# Minibinder variants against a Bacillales glyoxalase

The target is a glyoxalase from Bacillales.

Target sequence: MNITDHFIPVFASNLESAVAHYEKITGKPSDRQWAIPEAELQLATVYPYVIVSGTEQALELAKNLRSVVYVDSMTELKAILATEGASIVRDQHGPVGPSIFVEHPDGTFIEYVEPQGP

Starting binder sequence: LQPFIDAAFAVYREIKAEIDEVERQIAEAEGKDPKRLARLERALRVLVMAPIGTFLEIAYVFRRHGQRQQRRRLGLPPN

Structure prediction before any mutation:
């Protein structure tokens, strides 16, 4: 089982200012920006960062999820989690593939995703 | 890219319906059943994170799509 990718979430009150900041830090332009009006969030990627912007209330909820991590084998991951005292608190089919939300023994919440297809 | 975006919104709508139902049950349990209320509030915490995670999942697709377009412009093989 290998971790194949992850993003570093960063939280900001103003999306445009944060995009400009991380574009300068990385030397790369933002490749995508999108909004989730129903959740009062706006997002942008400036790899490896995912900038999450929204109301103070929405950001407080978003900070509870530490990261999304991509793995090559959900089956092997689940076997390891079972031996390590981690708890799968939600198991779902996401848009990219099977995904689980895990509470680690230290209290950290991470979503793990096995991408399906190309 | 649109099929992944459409799938993300479908998952979001399912989760939002679950959130609405759990919030209704919290209102029902408040002041009456503290053990049930605690379980519902923990379930709600996980449910409110799920839409955020769902949309963050598609950042992977956006990155892969952008890499493929850039490689195509440079004449490189797909990644």
């Amino acid at each position: 089982m290998n971790i194949t990718d992850h993003f570093i979430p960063v939280f900001a009150s103003n999306l445009e200012s944060a995009v400009a900041h991380y574009e300068k830090i990385t030397g790369k332009p933002s490749d995508r920006q999108w909004a989730i009006p129903e959740a009062e969030l706006q997002l942008a990627t400036v790899y490896p960062y995912v900038i999450v912007s929204g109301t103070e209330q929405a950001l407080e909820l978003a900070k509870n999820l530490r990261s999304v991590v991509y793995v090559d084998s959900m089956t092997e991951l689940k076997a390891i989690l079972a031996t390590e005292g981690a708890s799968i608190v939600r198991d779902q089919h996401g848009p990219v593939g099977p995904s689980i939300f895990v509470e680690h023994p230290d209290g950290t919440f991470i979503e793990y995703v096995e991408p399906q297809g190309p | 890219l649109q099929p992944f975006i459409d799938a993300a919104f479908a998952v979001y709508r399912e989760i939002k319906a679950e959130i609405d139902e759990v919030e209704r049950q919290i209102a029902e349990a408040e002041g009456k059943d503290p053990k049930r209320l605690a379980r519902l509030e923990r379930a709600l915490r996980v449910l409110v994170m799920a839409p955020i995670g769902t949309f963050l999942e598609i950042a992977y697709v956006f990155r892969r799509h952008g890499q493929r377009q850039q490689r195509r412009r440079l004449g490189l093989p797909p990644n």

All structures and binding outcomes here are computed predictions, and none comes from an experiment.

## Along the binder's second helix

Problem: Binder Ile58 rests against target Pro95. What does Ile58Phe do?

Solution: Computed binding goes down, so the starting design remains the parent sequence. Phe58 meets target Trp34 instead of Pro95, and binder Tyr60 loses target Asp5. The ring may be too bulky to sit where isoleucine does.

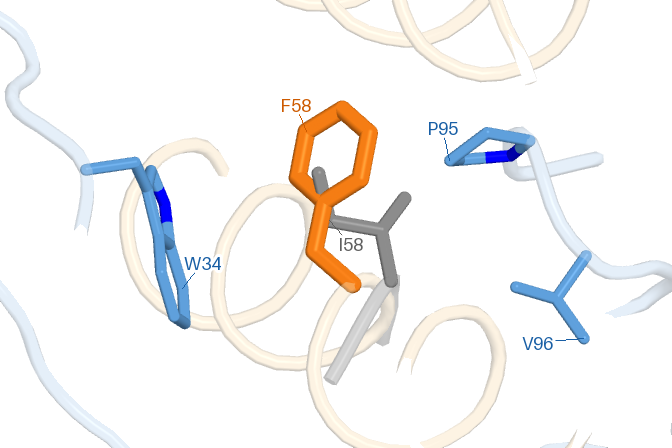
Ile58Phe, with the old side chain in gray, the new in orange, and target Trp34, Pro95 and Val96 in blue. Dashes in these pictures mark polar contacts in a single prediction; the text goes by what most predictions agree on, which may be fewer bonds.

Problem: Binder Arg63 forms a salt bridge with target Asp5 and touches Tyr47. How does Arg63Trp fare?

Solution: The mutation is predicted to be harmless, but is not kept. Trp63 lies against target Phe7, Asp31 and Tyr47, while binder Arg13 pairs with target Glu38. These contacts may offset the missing bridge and some packing lost elsewhere.

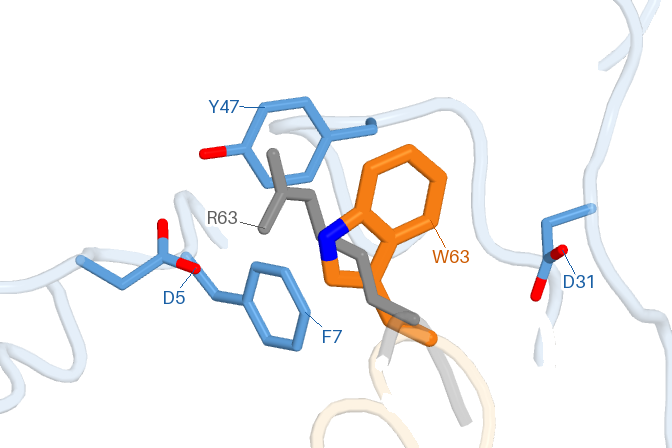
Arg63Trp beside target Asp5, Phe7, Asp31 and Tyr47.

Problem: Binder Glu57 touches target Pro95, Val96 and Val113, close to the like charge of Glu111. What follows from Glu57Tyr?

Solution: The result is a predicted loss, and the parent sequence stands. Tyr57 keeps target Pro95 and Val96 but trades Val113 for Pro115. Removing the charge apparently does not make up for fitting a large ring here.

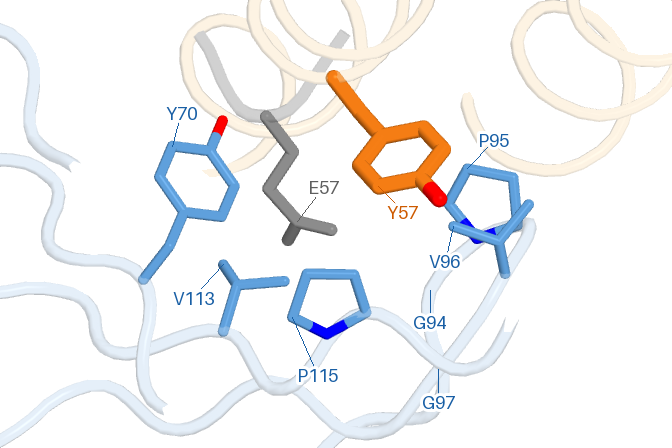
Glu57Tyr among target Pro95, Val96, Val113 and Pro115.

Problem: Binder Arg45 touches target Phe109, and binder Met49 contacts target Asn64, Leu65 and Phe109. What happens with Arg45Phe + Met49Trp?

Solution: This variant is less likely to bind, by the model, and is dropped. Both rings reach target Asn64 and Phe109, but position 49 loses Leu65. Flexible methionine may suit this surface better, though either mutation could be responsible.

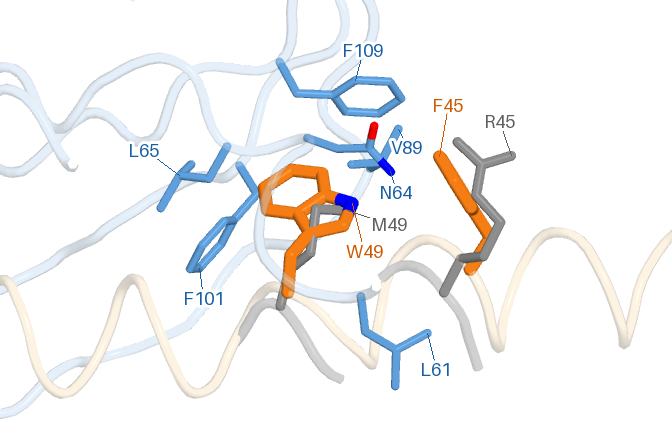
Arg45Phe + Met49Trp near target Asn64, Leu65 and Phe109.

Problem: Binder Ala50 sits against target Phe101, and binder Tyr60 against target Asp5, Tyr70 and Pro115. What is the effect of Ala50Gln + Tyr60Phe?

Solution: Computed binding goes down sharply, and neither mutation is kept. The model cannot place the binder reliably, so there are no new contacts to read. Glutamine may crowd a small space, or the tyrosine hydroxyl may matter; this round cannot separate the two.

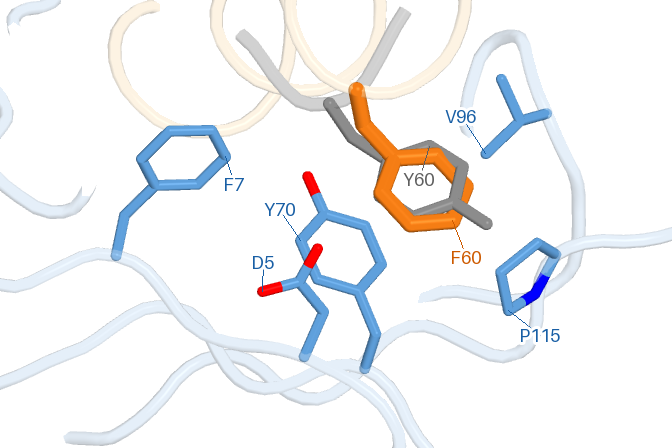
Tyr60Phe with target Asp5, Tyr70 and Pro115.

## Around target Pro95 and neighbouring surfaces

Problem: Ala7, on the binder's first helix, touches target Pro95. How does the model respond to Ala7Trp?

Solution: The mutation is predicted to diminish binding and is set aside. No dependable bound arrangement emerges. One plausible reading is that the helix passes too close to this target loop to accommodate tryptophan.

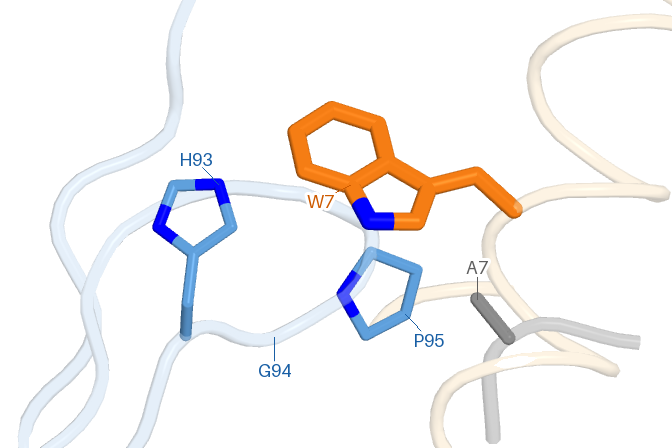
Ala7Trp beside target His93, Gly94 and Pro95.

Problem: On the binder's second helix, Gly53 grazes target Leu65, Val68 and Glu111, while binder Arg63 bridges to target Asp5. What comes of Gly53Pro + Arg63Lys?

Solution: A large predicted loss leaves the parent sequence in place. The binder's position becomes uncertain. Proline tends to disrupt helices, making it a likelier cause than the charge-preserving lysine, but neither is tested alone.

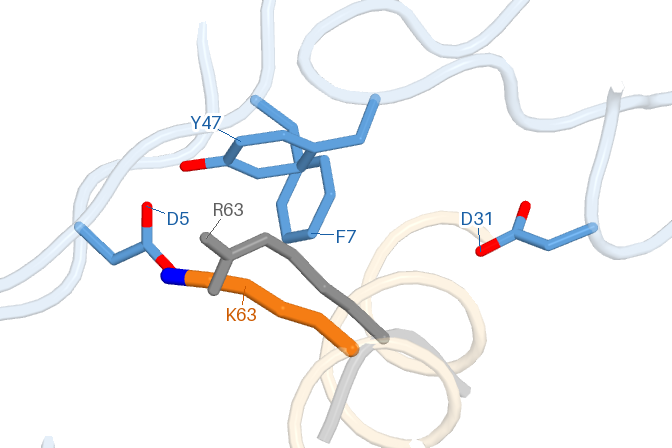
Arg63Lys near target Asp5, Asp31 and Tyr47.

Problem: Binder Arg64, further along the second helix, has no lasting contact with the target. Does Arg64Ala matter?

Solution: It is predicted to be harmful, so arginine stays. Ala64 also has no stable partner. Elsewhere, binder Phe4 and Phe9 gain contacts and Tyr60 loses target Asp5, shifts that do not clearly explain the result.

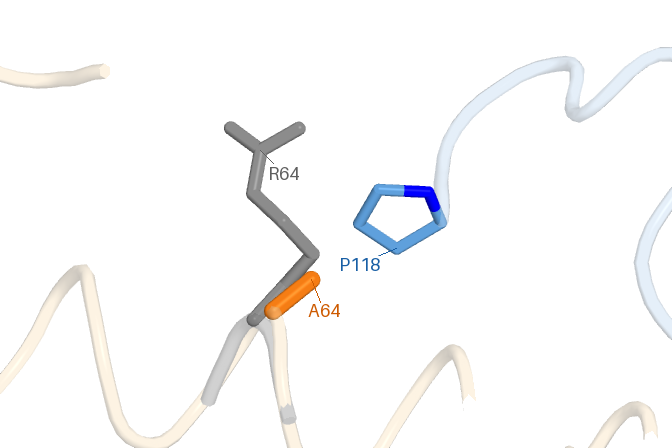
Arg64Ala with target Pro118.

## The target's strands and the binder's second helix

Problem: Binder Arg42 forms a salt bridge with target Glu103. Binder Leu56 touches target Val50 and Val68, with a backbone hydrogen bond to Tyr70. What does Arg42Tyr + Leu56Ile do?

Solution: Computed binding goes up, and both mutations enter the parent sequence. Tyr42 hydrogen-bonds to target Glu103 and lies against Val89 and Phe109. Ile56 keeps both target valines and adds Phe7 and Pro9. Broader nonpolar contact with the strands probably helps, although the credit cannot be assigned to either mutation.

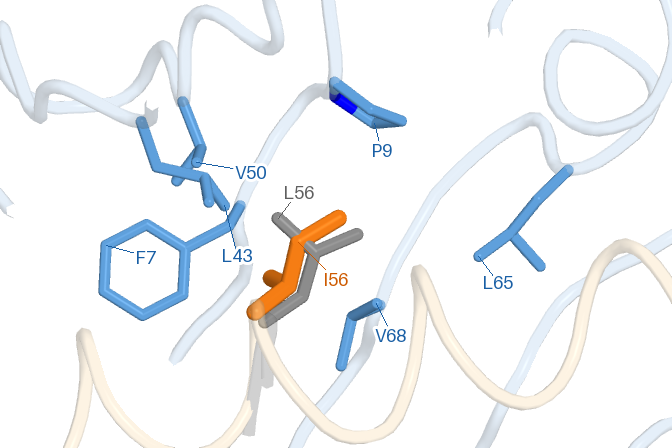
Leu56Ile among target Phe7, Pro9, Val50 and Val68.

Problem: Binder Ile58 still rests on target Pro95. How does Ile58Val compare?

Solution: Predicted binding is about level, and isoleucine is retained. Val58 also touches target Pro95, which suggests that a smaller branched side chain is enough for this contact.

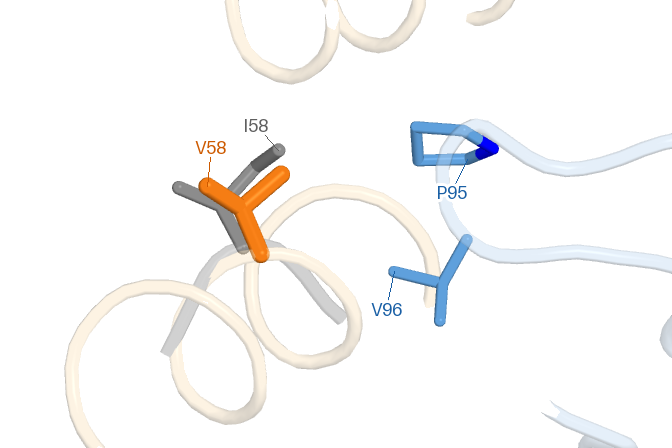
Ile58Val beside target Pro95 and Val96.

Problem: Binder Ala59 now contacts target Phe7 and Trp34. What happens with Ala59Leu?

Solution: The mutation brings a predicted gain and joins the parent sequence. Leu59 keeps target Phe7 and reaches Leu43 and Val50, while binder Phe55 picks up target Trp34. Leucine may fill this hydrophobic patch more fully, though the benefit could depend on how its neighbours settle.

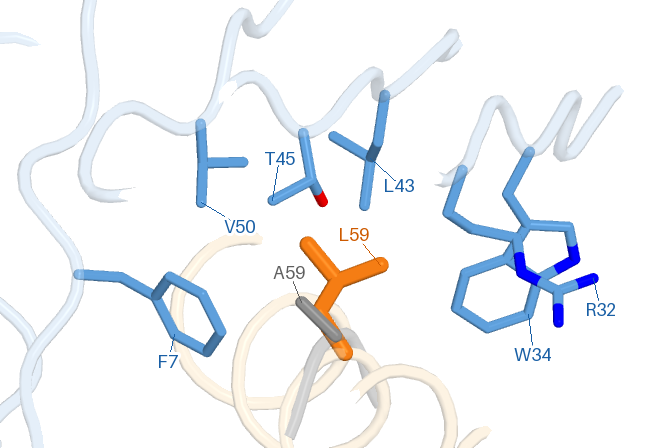
Ala59Leu among target Phe7, Trp34, Leu43 and Val50.

## Both helices near target Trp34 and Pro95

Problem: Binder Phe4, on the first helix, only brushes target Pro95 and Val96. Binder Ile58 contacts target Trp34 and Pro95. What follows from Phe4Tyr + Ile58Leu?

Solution: Computed binding hardly moves, and the parent sequence is unchanged. Tyr4 skims target Pro95 and the tail from Gln116 to Pro118, while Leu58 keeps isoleucine's partners. The pair seems to alter little that holds the complex together.

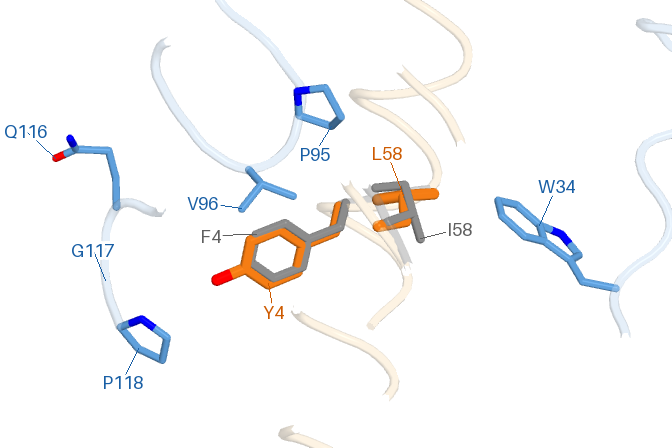
Phe4Tyr + Ile58Leu near target Trp34, Pro95, Gln116 and Pro118.

Problem: Binder Phe9, on the first helix, lies against target Ile36 and Glu38, and binder Ile58 against target Trp34 and Pro95. How does Phe9Tyr + Ile58Leu fare?

Solution: The pair is predicted to diminish binding and is dropped. Tyr9 keeps the same partners, but Leu58 loses target Trp34 and binder Phe55 loses target Ala39. Since Leu58 is tolerated in the previous round, suspicion falls on the added hydroxyl or on the combination.

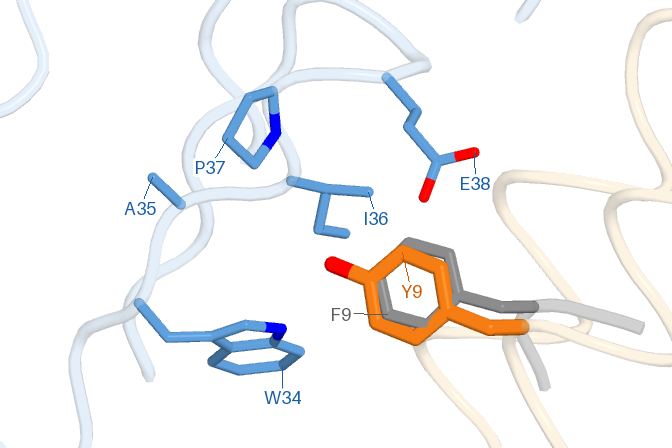
Phe9Tyr beside target Trp34, Ile36 and Glu38.

Problem: Binder Ile5 lightly touches target Trp34. Binder Glu57 now hydrogen-bonds to target Gln92 and Ser99, has a backbone bond to Tyr70, and contacts Pro95, Val96, Glu111 and Val113. What does Ile5Trp + Glu57Tyr do?

Solution: The variant is far less likely to bind, by the model, and is discarded. No trustworthy complex is predicted. Losing glutamate's hydrogen bonds may contribute, in line with the earlier loss for Glu57Tyr alone, but the role of Trp5 is unresolved.

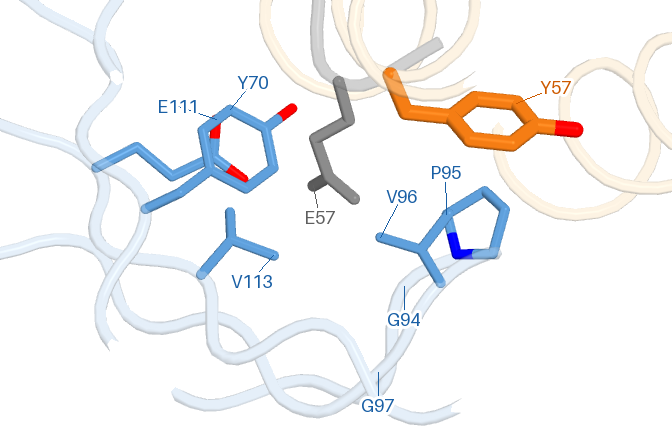
Glu57Tyr among target Tyr70, Pro95, Val96, Glu111 and Val113.

## The middle of the binding helix

Problem: Binder Pro51 lies within the second helix and makes no persistent target contact. What is the effect of Pro51Ala?

Solution: The mutation is predicted to boost binding and becomes part of the parent sequence. Ala51 has no steady partner either. However, binder Leu44 and Arg45 now meet target Leu61, and binder Val48 meets target Ala58, while some other contacts lapse. Alanine restores a backbone hydrogen-bond donor, so a more regular helix is a plausible cause.

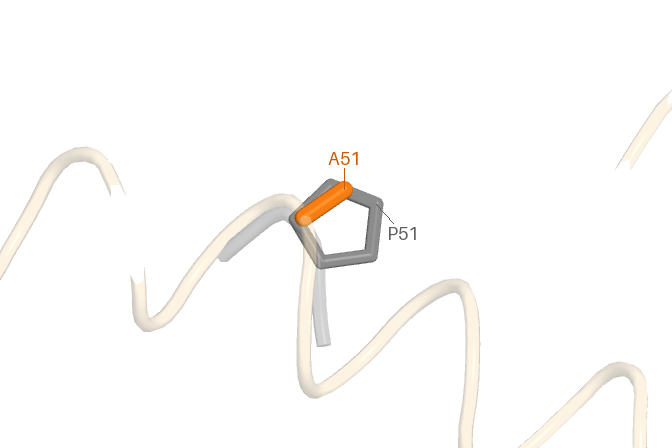
Pro51Ala, with no target residue near enough to be drawn.

Problem: Binder Ile56 contacts target Phe7, Pro9, Val50 and Val68. Binder Glu57 hydrogen-bonds to target Ser99 and the Val96 backbone, and touches Pro95, Glu111 and Val113. What comes of Ile56Ala + Glu57Asp?

Solution: There is no clear predicted change, and the pair is not adopted. Ala56 makes only glancing contact. Asp57 hydrogen-bonds to target Tyr70, keeps Val96 and Val113, and remains near Glu111. The new bond may compensate for lost packing, or position 56 may need less bulk than its contacts suggest.

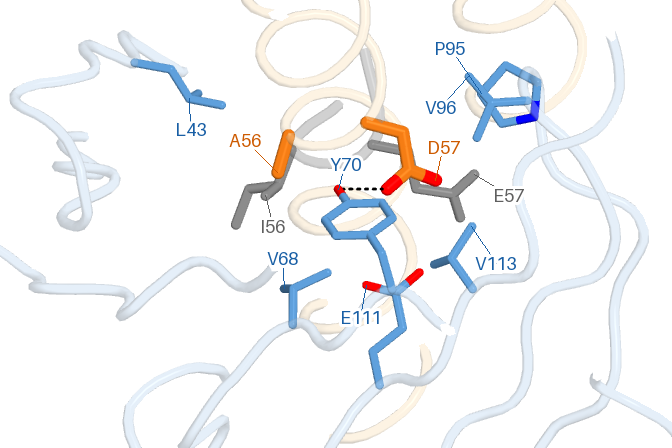
Ile56Ala + Glu57Asp near target Val68, Tyr70, Val96 and Glu111.

Problem: Binder Leu59 touches target Phe7, Leu43 and Val50. With Ala51 in place, what does Leu59Ala do?

Solution: The reversal is predicted to be harmless, though leucine stays in the parent sequence. Ala59 contacts target Phe7 and Trp34, and binder Met49, Ile52 and Ile56 gain contacts as Phe55 and Ile58 lose some. Leucine's earlier advantage seems to depend on the surrounding sequence.

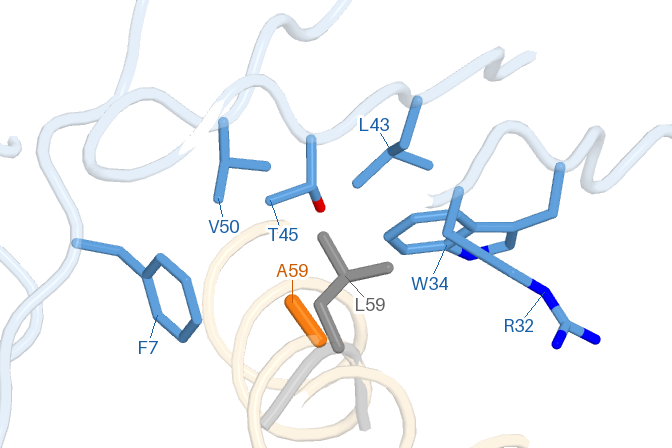
Leu59Ala among target Phe7, Trp34, Leu43 and Val50.

## The whole interface

The best design carries Arg42Tyr + Pro51Ala + Leu56Ile + Ala59Leu. It shows a large predicted gain over the start, with a confidently modelled interface.

Final binder sequence: LQPFIDAAFAVYREIKAEIDEVERQIAEAEGKDPKRLARLEYALRVLVMAAIGTFIEILYVFRRHGQRQQRRRLGLPPN

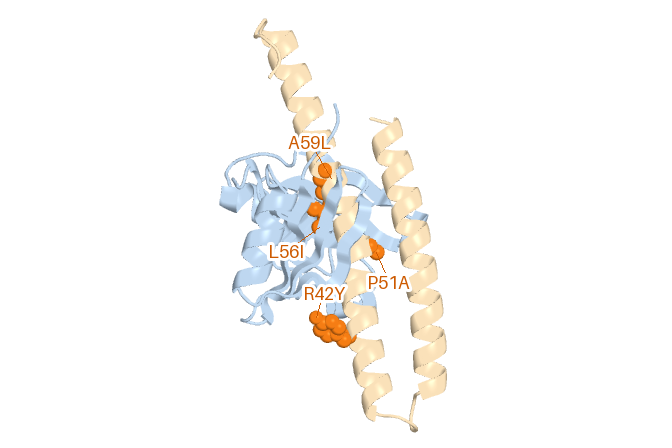
The final complex, with the target in pale blue, the binder in pale orange and side chains that differ from the start as orange spheres.

The predictions favor a second helix that presents a mostly hydrophobic face to the target's strands. Binder Tyr42 combines ring packing with a hydrogen bond to target Glu103, and is favored together with Ile56, which covers target Phe7, Pro9, Val50 and Val68. Binder Met49, Ile52 and Phe55 fill out that face. Position 58 suits a moderate aliphatic side chain against target Pro95. Position 59 suits leucine, although alanine does about as well once Ala51 is present.

Polar contacts accompany this packing. An acidic residue at binder position 57 is preferred to tyrosine despite nearby target Glu111, and aspartate is tolerated alongside Ala56. On the first helix, binder Arg13 and Glu18 form modelled salt bridges with target Glu38 and Arg90, while small Ala7 and Ala8 lie against target Pro95.

The predictions disfavor proline at binder position 51, the aromatic replacements tried at 7, 57 and 58, and alanine in place of Arg64. They also weigh against Arg45Phe + Met49Trp and Phe9Tyr + Ile58Leu, and strongly against Ala50Gln + Tyr60Phe, Gly53Pro + Arg63Lys and Ile5Trp + Glu57Tyr, each judged as a pair.